Biochemist: On this target, a DUF167 domain-containing protein from an archaeon, what catches my eye is a tyrosine in a strand, just after a glycine. It puts an aromatic ring beside nearly bare backbone. Here are the two chains, the second being a 92-residue minibinder.
Target: MTKEKMINPSEYVINNSLRILVKPGKKRNCVLGYDYKKKALLIEVKAPPHNNEANKEVVRFLSKLLRRKIRIKSGHTAKLKTLVVH
Starting binder: MLSKEELAEKFKKNLREMFEEELRKAKEGPKIAPFLVLMIGGEEDRIDALMTAINMFFQNQGLEPPTEEELEEYLKEALEIGEEYKKKLEAQ

This is the structural model for those sequences.
């Protein structure tokens, strides 16, 4: 009943794994929420939509936000990515 | 159901509760205060963390994402609270 759901995106890390949906080419890095159907954290990143640039910014942004090491496990060329969170 | 004023007060209350919990858990061990530690960091890191909190709060309330105006209003208050708790952490 007293669940603290304010905002900790680390709550969605399960077994050192996190699914994300990425919208590149935005003005700012931002977590928008969680998509319960796709079971993925929705994020926007300010990098251009090119895979290498968007992927670099995803790792930089989430590593800082979660204070953990982030690696892309799968989905390097897709909007839906699976990350390893150390 | 909640007025704009009541919603903003609820957000501030929830933000303070999160920071208080993190402050208490910081005494118990490492890796417990991710948002609180970000308040020590640079302005970009603080803004990124607090905007995340605002967006998740709106979703938790069943609301559409905040408008840019709402984000700015909430962020102003959130930054003040973050600074308050940064000082509390530094005083420990």
């Amino acid at each position: 009943m007293t669940k603290e759901k304010m905002i900790n995106p680390s709550e969605y890390v399960i077994n050192n794994s996190l699914r994300i949906l990425v919208k590149p080419g935005k003005k700012r890095n931002c977590v928008l929420g969680y998509d319960y159907k796709k079971k993925a954290l929705l994020i926007e990143v300010k990098a251009p939509p090119h895979n290498n640039e968007a992927n670099k910014e995803v790792v930089r942004f989430l590593s800082k936000l979660l204070r953990r090491k982030i690696r892309i496990k799968s989905g390097h060329t897709a909007k839906l990515k699976t990350l390893v969170v150390h | 159901m909640l007025s704009k004023e009541e919603l903003a007060e609820k957000f501030k209350k929830n933000l303070r509760e999160m920071f208080e919990e993190e402050l208490r858990k910081a005494k118990e061990g490492p890796k417990i205060a991710p948002f609180l530690v970000l308040m020590i960091g640079g302005e970009e890191d603080r803004i990124d963390a607090l905007m995340t909190a605002i967006n998740m709060f709106f979703q938790n309330q069943g609301l559409e994402p905040p408008t840019e105006e709402e984000l700015e209003e909430y962020l102003k208050e959130a930054l003040e609270i973050g600074e308050e708790y940064k000082k509390k952490l530094e005083a420990q």
How does the binder meet that tyrosine?

Structural biologist: It is Tyr34, after Gly33. The binder's helix 3 runs past this strand: Gln59 packs on both residues and hydrogen-bonds to the backbone of Tyr34, while Asn55 reaches Leu32 and the backbone of Val31. Further along helix 3, Glu44 and Asp45 pair with the target's Lys46, Arg60 and Lys64. Helix 2 sets Phe35 on Pro9 and Leu38 on Leu65, and helix 1 sets Met18 on Ile7. All of this is computed, structures and binding effects alike; it is plausible, but nothing has been measured.

Biochemist: Then take the starting binder as the template. What's the likely effect of Phe35His with Gln59Glu?

Structural biologist: A large loss in predicted binding, so the template stays. Phe35 packs on the target's Pro9, and Gln59 covers Gly33 and Tyr34. The model finds no reliable placement for the variant, so its new contacts can't be read. One possible reason is that Glu59 brings a negative charge to a surface Gln59 meets without one, but His35 changes at the same time.

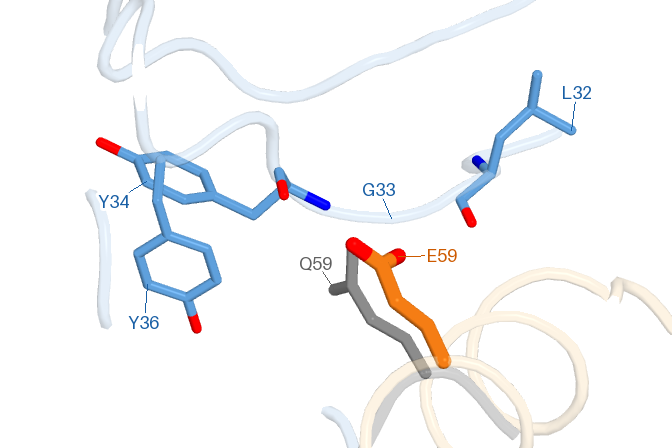
Gln59Glu in close-up, laid onto the earlier design's pose, with the old side chain gray, the new one orange, and the target's Leu32, Gly33, Tyr34 and Tyr36 blue. Only one of the repeated predictions is pictured each time, with dashes for its possible hydrogen bonds; the discussion ignores those that don't recur across predictions.

Biochemist: Tighter or looser binding after Glu44Ile and Gln59Met, on that same template?

Structural biologist: Much looser, by prediction, and the template is kept. Glu44, on helix 3, has salt bridges with the target's Lys46 and Arg60, which an uncharged isoleucine can't make. Met59 can't replace the side-chain hydrogen bond to Tyr34's backbone either. Those losses may contribute, but again the model settles on no pose, and the round doesn't separate the two replacements.

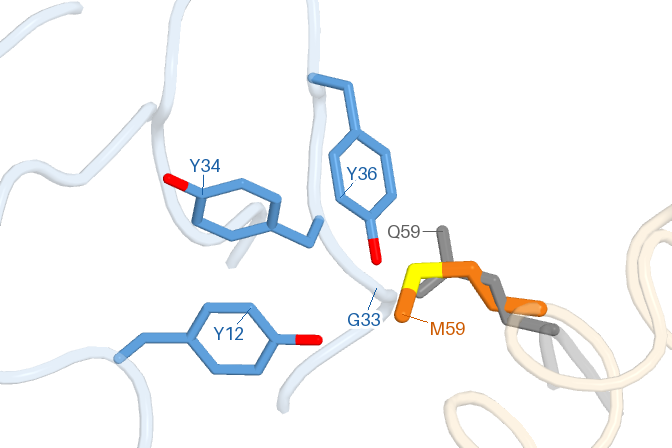
Gln59Met in close-up, with the target's Tyr12, Gly33, Tyr34 and Tyr36.

Biochemist: Should I expect Glu21Asp and Ala53Met to leave binding to the target intact, or change it?

Structural biologist: Leave it about intact, the predictions say; the template doesn't change. Residue 21, on helix 1, has no lasting target contact in either form. On helix 3, Ala53 packs on the target's Ile7, whereas Met53 packs on Met6 and Pro9. The longer side chain seems to exchange one greasy contact for others, with no clear net benefit.

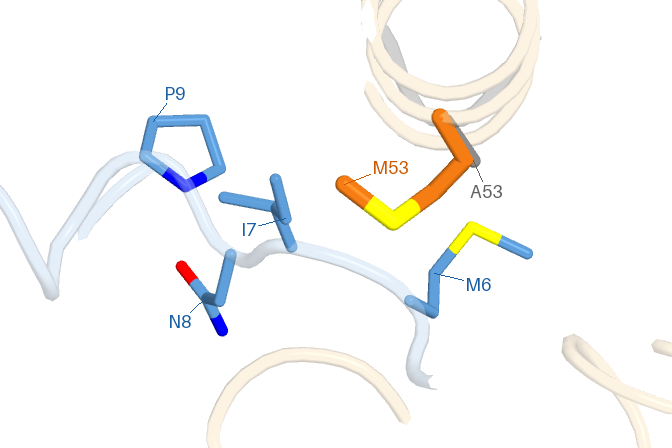
Ala53Met in close-up, with the target's Met6, Ile7, Asn8 and Pro9.

Biochemist: What's the likely effect of Phe11Arg and Met18Leu, both on helix 1?

Structural biologist: A large loss in predicted binding; the template stands. Met18 packs on the target's Ile7, while Phe11 has no steady contact there. The variant's pose is too uncertain to interpret. Arg11 puts a charge where a greasy ring was, which may be the more disruptive replacement, but that is a guess, since Leu18 arrives with it.

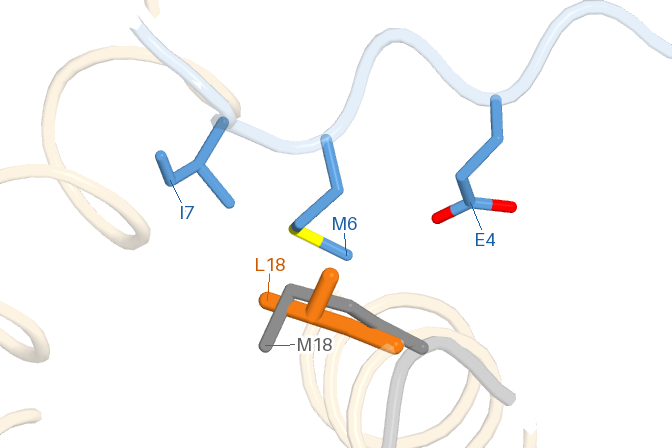
Met18Leu in close-up, laid onto the earlier design's pose, with the target's Glu4, Met6 and Ile7.

Biochemist: Tighter or looser after Asn14Leu and Asn60Gln?

Structural biologist: Tighter, by prediction, and this pair becomes the new template. On helix 1, Asn14 only grazes the target's Glu4; Leu14 packs on Glu4 and Met6. On helix 3, Asn60 hardly meets Met6, while Gln60 hydrogen-bonds to Glu4 and to Lys5's backbone, and packs on Ile7. Glutamine's extra length probably helps it reach them. Elsewhere Lys10 gains a salt bridge with Glu4, though Asn55 loses its hydrogen bond to Val31's backbone. The gain belongs to the pair.

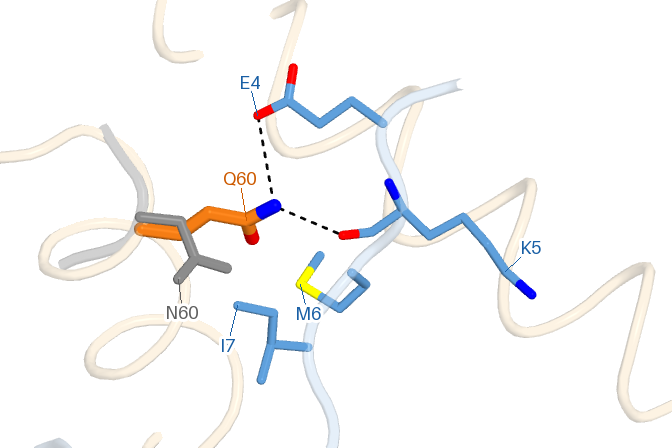
Asn60Gln in close-up, with the target's Glu4, Lys5, Met6 and Ile7.

Biochemist: From that new template, should I expect Asn55Ala and Gln59Phe to leave binding intact, or change it?

Structural biologist: Change it for the better, according to the predictions, and both replacements are carried forward. Ala55 still packs on the target's Leu32. Phe59 gives up the hydrogen bond to Tyr34's backbone but packs on Gly33, Tyr34 and Tyr36. A broad aromatic side chain plausibly suits a patch with two tyrosines, although Ala55 may share the credit.

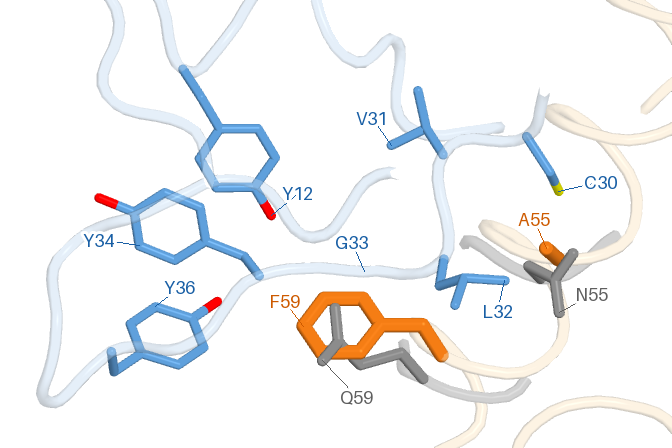
Gln59Phe and Asn55Ala in close-up, with the target's Tyr12, Cys30, Val31, Leu32, Gly33, Tyr34 and Tyr36.

Biochemist: What's the likely effect of Lys10Arg and Phe59Ala?

Structural biologist: A large loss in predicted binding, so Lys10 and Phe59 remain in the template. Arg10 keeps the salt bridge with the target's Glu4. Ala59 drops the packing on Gly33, Tyr34 and Tyr36 and only brushes Leu32. That makes the missing aromatic bulk the likelier cause, though neither replacement is tested alone.

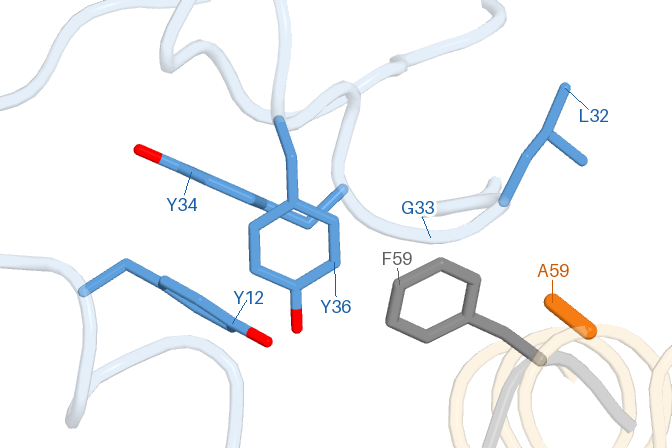
Phe59Ala in close-up, with the target's Tyr12, Leu32, Gly33, Tyr34 and Tyr36.

Biochemist: Tighter or looser after Met18Tyr and Asp45Gly?

Structural biologist: Much looser, by prediction; the template holds. Tyr18 still packs on the target's Met6 and even gains a hydrogen bond to Asn8. Gly45 has no side chain to replace Asp45's salt bridges with Arg60 and Lys64, and Glu44 loses its own with Arg60. The lost negative charge beside those basic residues is the more probable reason, without being isolated.

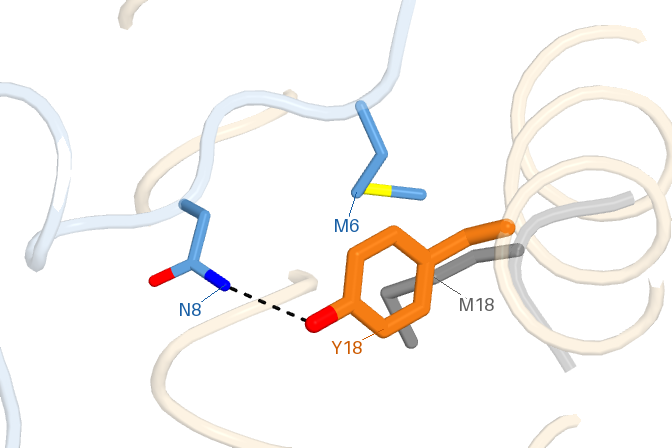
Met18Tyr in close-up, with the target's Met6 and Asn8.

Biochemist: Should I expect Glu17Asn and Leu38Arg to leave binding intact, or change it?

Structural biologist: Change it for the worse, the predictions suggest, and the template is kept. On helix 1, Glu17 makes only light contact with the target's Lys3 and Glu4, and Asn17 makes none that lasts. On helix 2, Leu38 packs on Lys64 and Leu65; Arg38 keeps only Leu65. A positive charge near Lys64 may be unwelcome, but the two replacements come together.

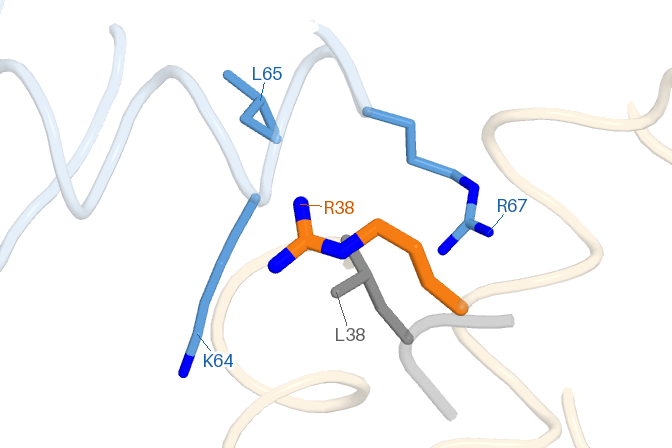
Leu38Arg in close-up, with the target's Lys64, Leu65 and Arg67.

Biochemist: What's the likely effect of Pro34Ala and Gln61His?

Structural biologist: A loss in predicted binding, and the template stays put. Pro34, on helix 2, lightly touches the target's Asn8, Leu65 and Arg67; the smaller Ala34 touches only Arg67. His61, on helix 3, keeps the hydrogen bond to Glu4. Nearby, Leu38 loses its packing on Lys64 and Leu65, which may matter more than either direct change. Which replacement causes that is unresolved.

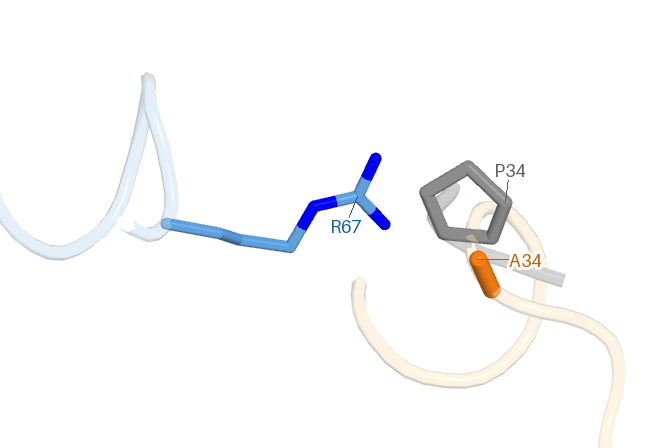
Pro34Ala in close-up, with the old binder laid onto the new pose and the target's Arg67 shown.

Biochemist: Tighter or looser after Asp48Gly and Gln60Asn?

Structural biologist: Looser, by prediction; neither is adopted. On helix 3, Asp48 has a salt bridge with the target's Arg60, a hydrogen bond to Asn29, and packing on Asn29 and Phe61. Gly48 retains only faint touches. Asn60 still packs on Ile7 but loses the hydrogen bonds to Glu4 and to the backbones of Lys5 and Ile7. Lost polar contacts at both positions fit the result, and can't be weighed separately.

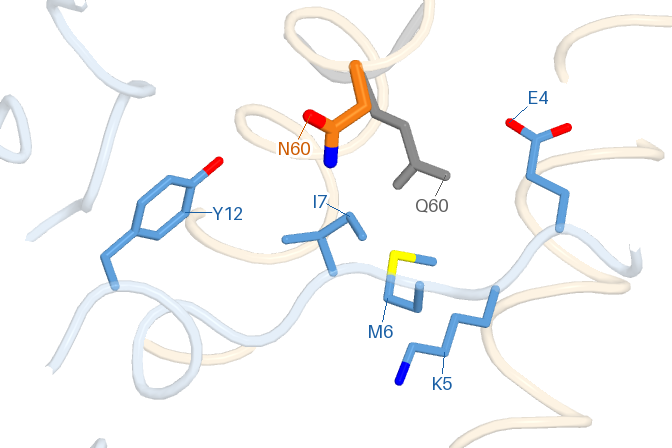
Gln60Asn in close-up, with the target's Glu4, Lys5, Met6, Ile7 and Tyr12.

Biochemist: Should I expect Gly29Asn, in a binder loop, and Met51Ala, on helix 3, to leave binding intact, or change it?

Structural biologist: Change it for the better, according to the predictions, so both enter the template. The binder's residue 29 has no steady target contact before or after. Met51 packs on the target's Arg28, while Ala51 barely meets Arg28 and Cys30. Pro34 now packs on Arg67, but the contacts don't really explain the improvement. At most, they suggest that Met51's bulk isn't needed.

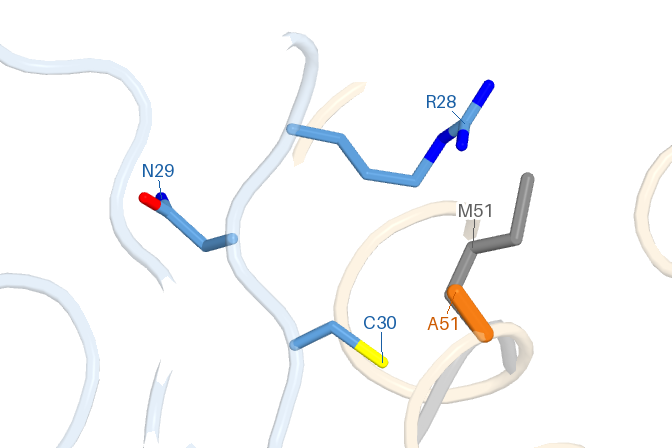
Met51Ala in close-up, with the target's Arg28, Asn29 and Cys30.

Biochemist: On this newest template, what's the likely effect of Glu17Asp and Val37Glu?

Structural biologist: No real change in predicted binding, and the template is retained. Asp17 loses Glu17's salt bridge with the target's Lys3, perhaps because its side chain is shorter. On helix 2, residue 37 packs on Arg67 as either valine or glutamate. The salt bridge to Lys3 looks dispensable here, unless Glu37 is compensating.

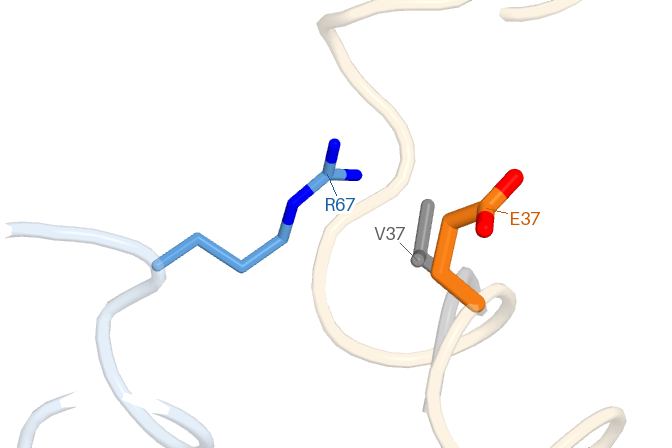
Val37Glu in close-up, with the target's Arg67.

Biochemist: Tighter or looser after Leu15Phe and Arg24Glu, both on helix 1?

Structural biologist: Neither, really, by prediction; the template is unchanged. Leu15 and Phe15 alike only skim the target's Met6, and residue 24 has no lasting contact in either form. Leu14 gains packing on Met6 while Phe35 loses Leu65. Positions this marginal probably have little influence on binding.

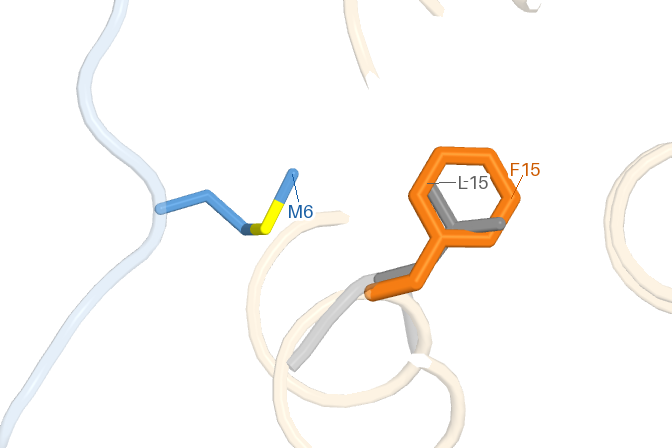
Leu15Phe in close-up, with the target's Met6.

Biochemist: Should I expect Phe11Leu and Glu44His to leave binding intact, or change it?

Structural biologist: Leave it about intact, the predictions say, with no change of template. Leu11 packs on the target's Met6 as Phe11 does. Glu44 has a salt bridge with Lys46 but also sits close to Glu57, a like charge; His44 only grazes Lys46. Losing an attraction and a repulsion together may roughly cancel.

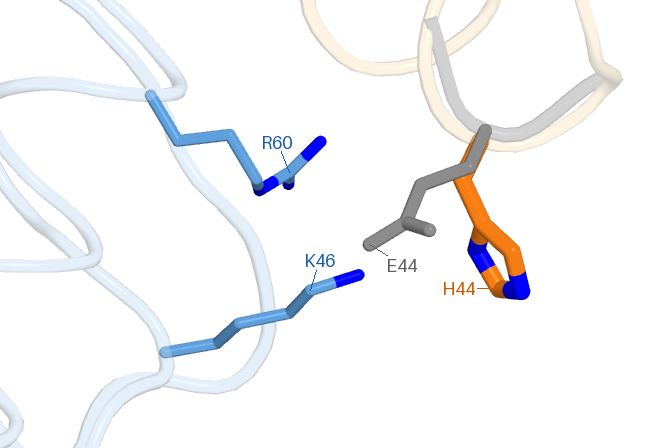
Glu44His in close-up, with the target's Lys46 and Arg60.

Biochemist: What's the likely effect of Glu17Asp again, now with Lys76Pro on helix 4?

Structural biologist: No real change in predicted binding, so the template stays. Asp17 again lacks the salt bridge with the target's Lys3, and residue 76 has no steady contact in either form. Around helix 2, the backbones of the binder's Pro30 and Ala33 gain hydrogen bonds to Arg67, while Pro34, Phe35 and Leu38 each lose some packing. Those shifts may offset one another.

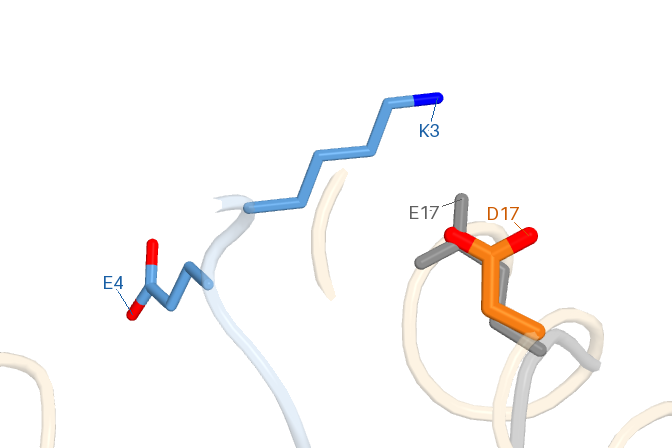
Glu17Asp in close-up, with the target's Lys3 and Glu4.

Biochemist: Which design is the best overall?

Structural biologist: The one from the Gly29Asn and Met51Ala round. It carries Asn14Leu, Gly29Asn, Met51Ala, Asn55Ala, Gln59Phe and Asn60Gln, and its predicted binding is far better than the starting binder's.
Best design: MLSKEELAEKFKKLLREMFEEELRKAKENPKIAPFLVLMIGGEEDRIDALATAIAMFFFQQGLEPPTEEELEEYLKEALEIGEEYKKKLEAQ

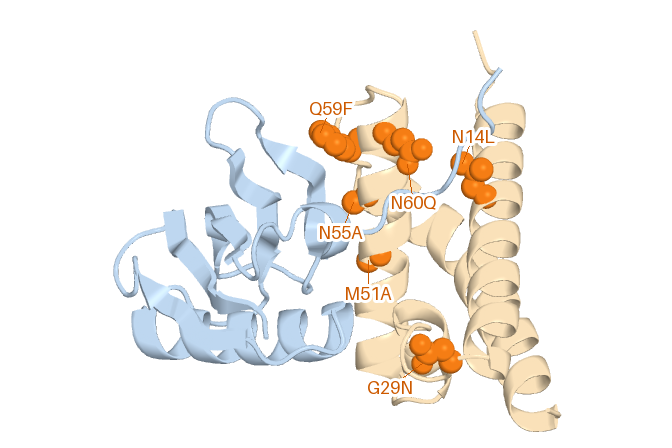
The whole final complex, with the target pale blue, the binder pale orange, and the side chains that differ from the start shown as orange spheres.

Biochemist: So what does this target want from a binder?

Structural biologist: The predictions favor a broad aromatic at binder position 59, over Gly33, Tyr34 and Tyr36. Glutamate, methionine and alanine there all come with large predicted losses, though always alongside another replacement. Next to it, position 60 favors glutamine, long enough to hydrogen-bond around Glu4, Lys5 and Ile7, and a small alanine at 55 is enough against Leu32.

Acidic side chains at 45 and 48 suit the basic Arg60 and Lys64; glycine at either is best avoided, with the same caution about paired replacements. On helix 2, Phe35 and Leu38 give greasy cover to Pro9 and Leu65, and histidine at 35 or arginine at 38 looks unfavorable. On helix 1, leucine at 14 and methionine at 18 suit the stretch around Glu4 and Met6, and position 11 seems to accept phenylalanine or leucine but perhaps not arginine.

Positions 15, 17, 37 and 44 look more forgiving, at least for the replacements modelled on the latest template. Whether any of these designs truly binds is still unknown.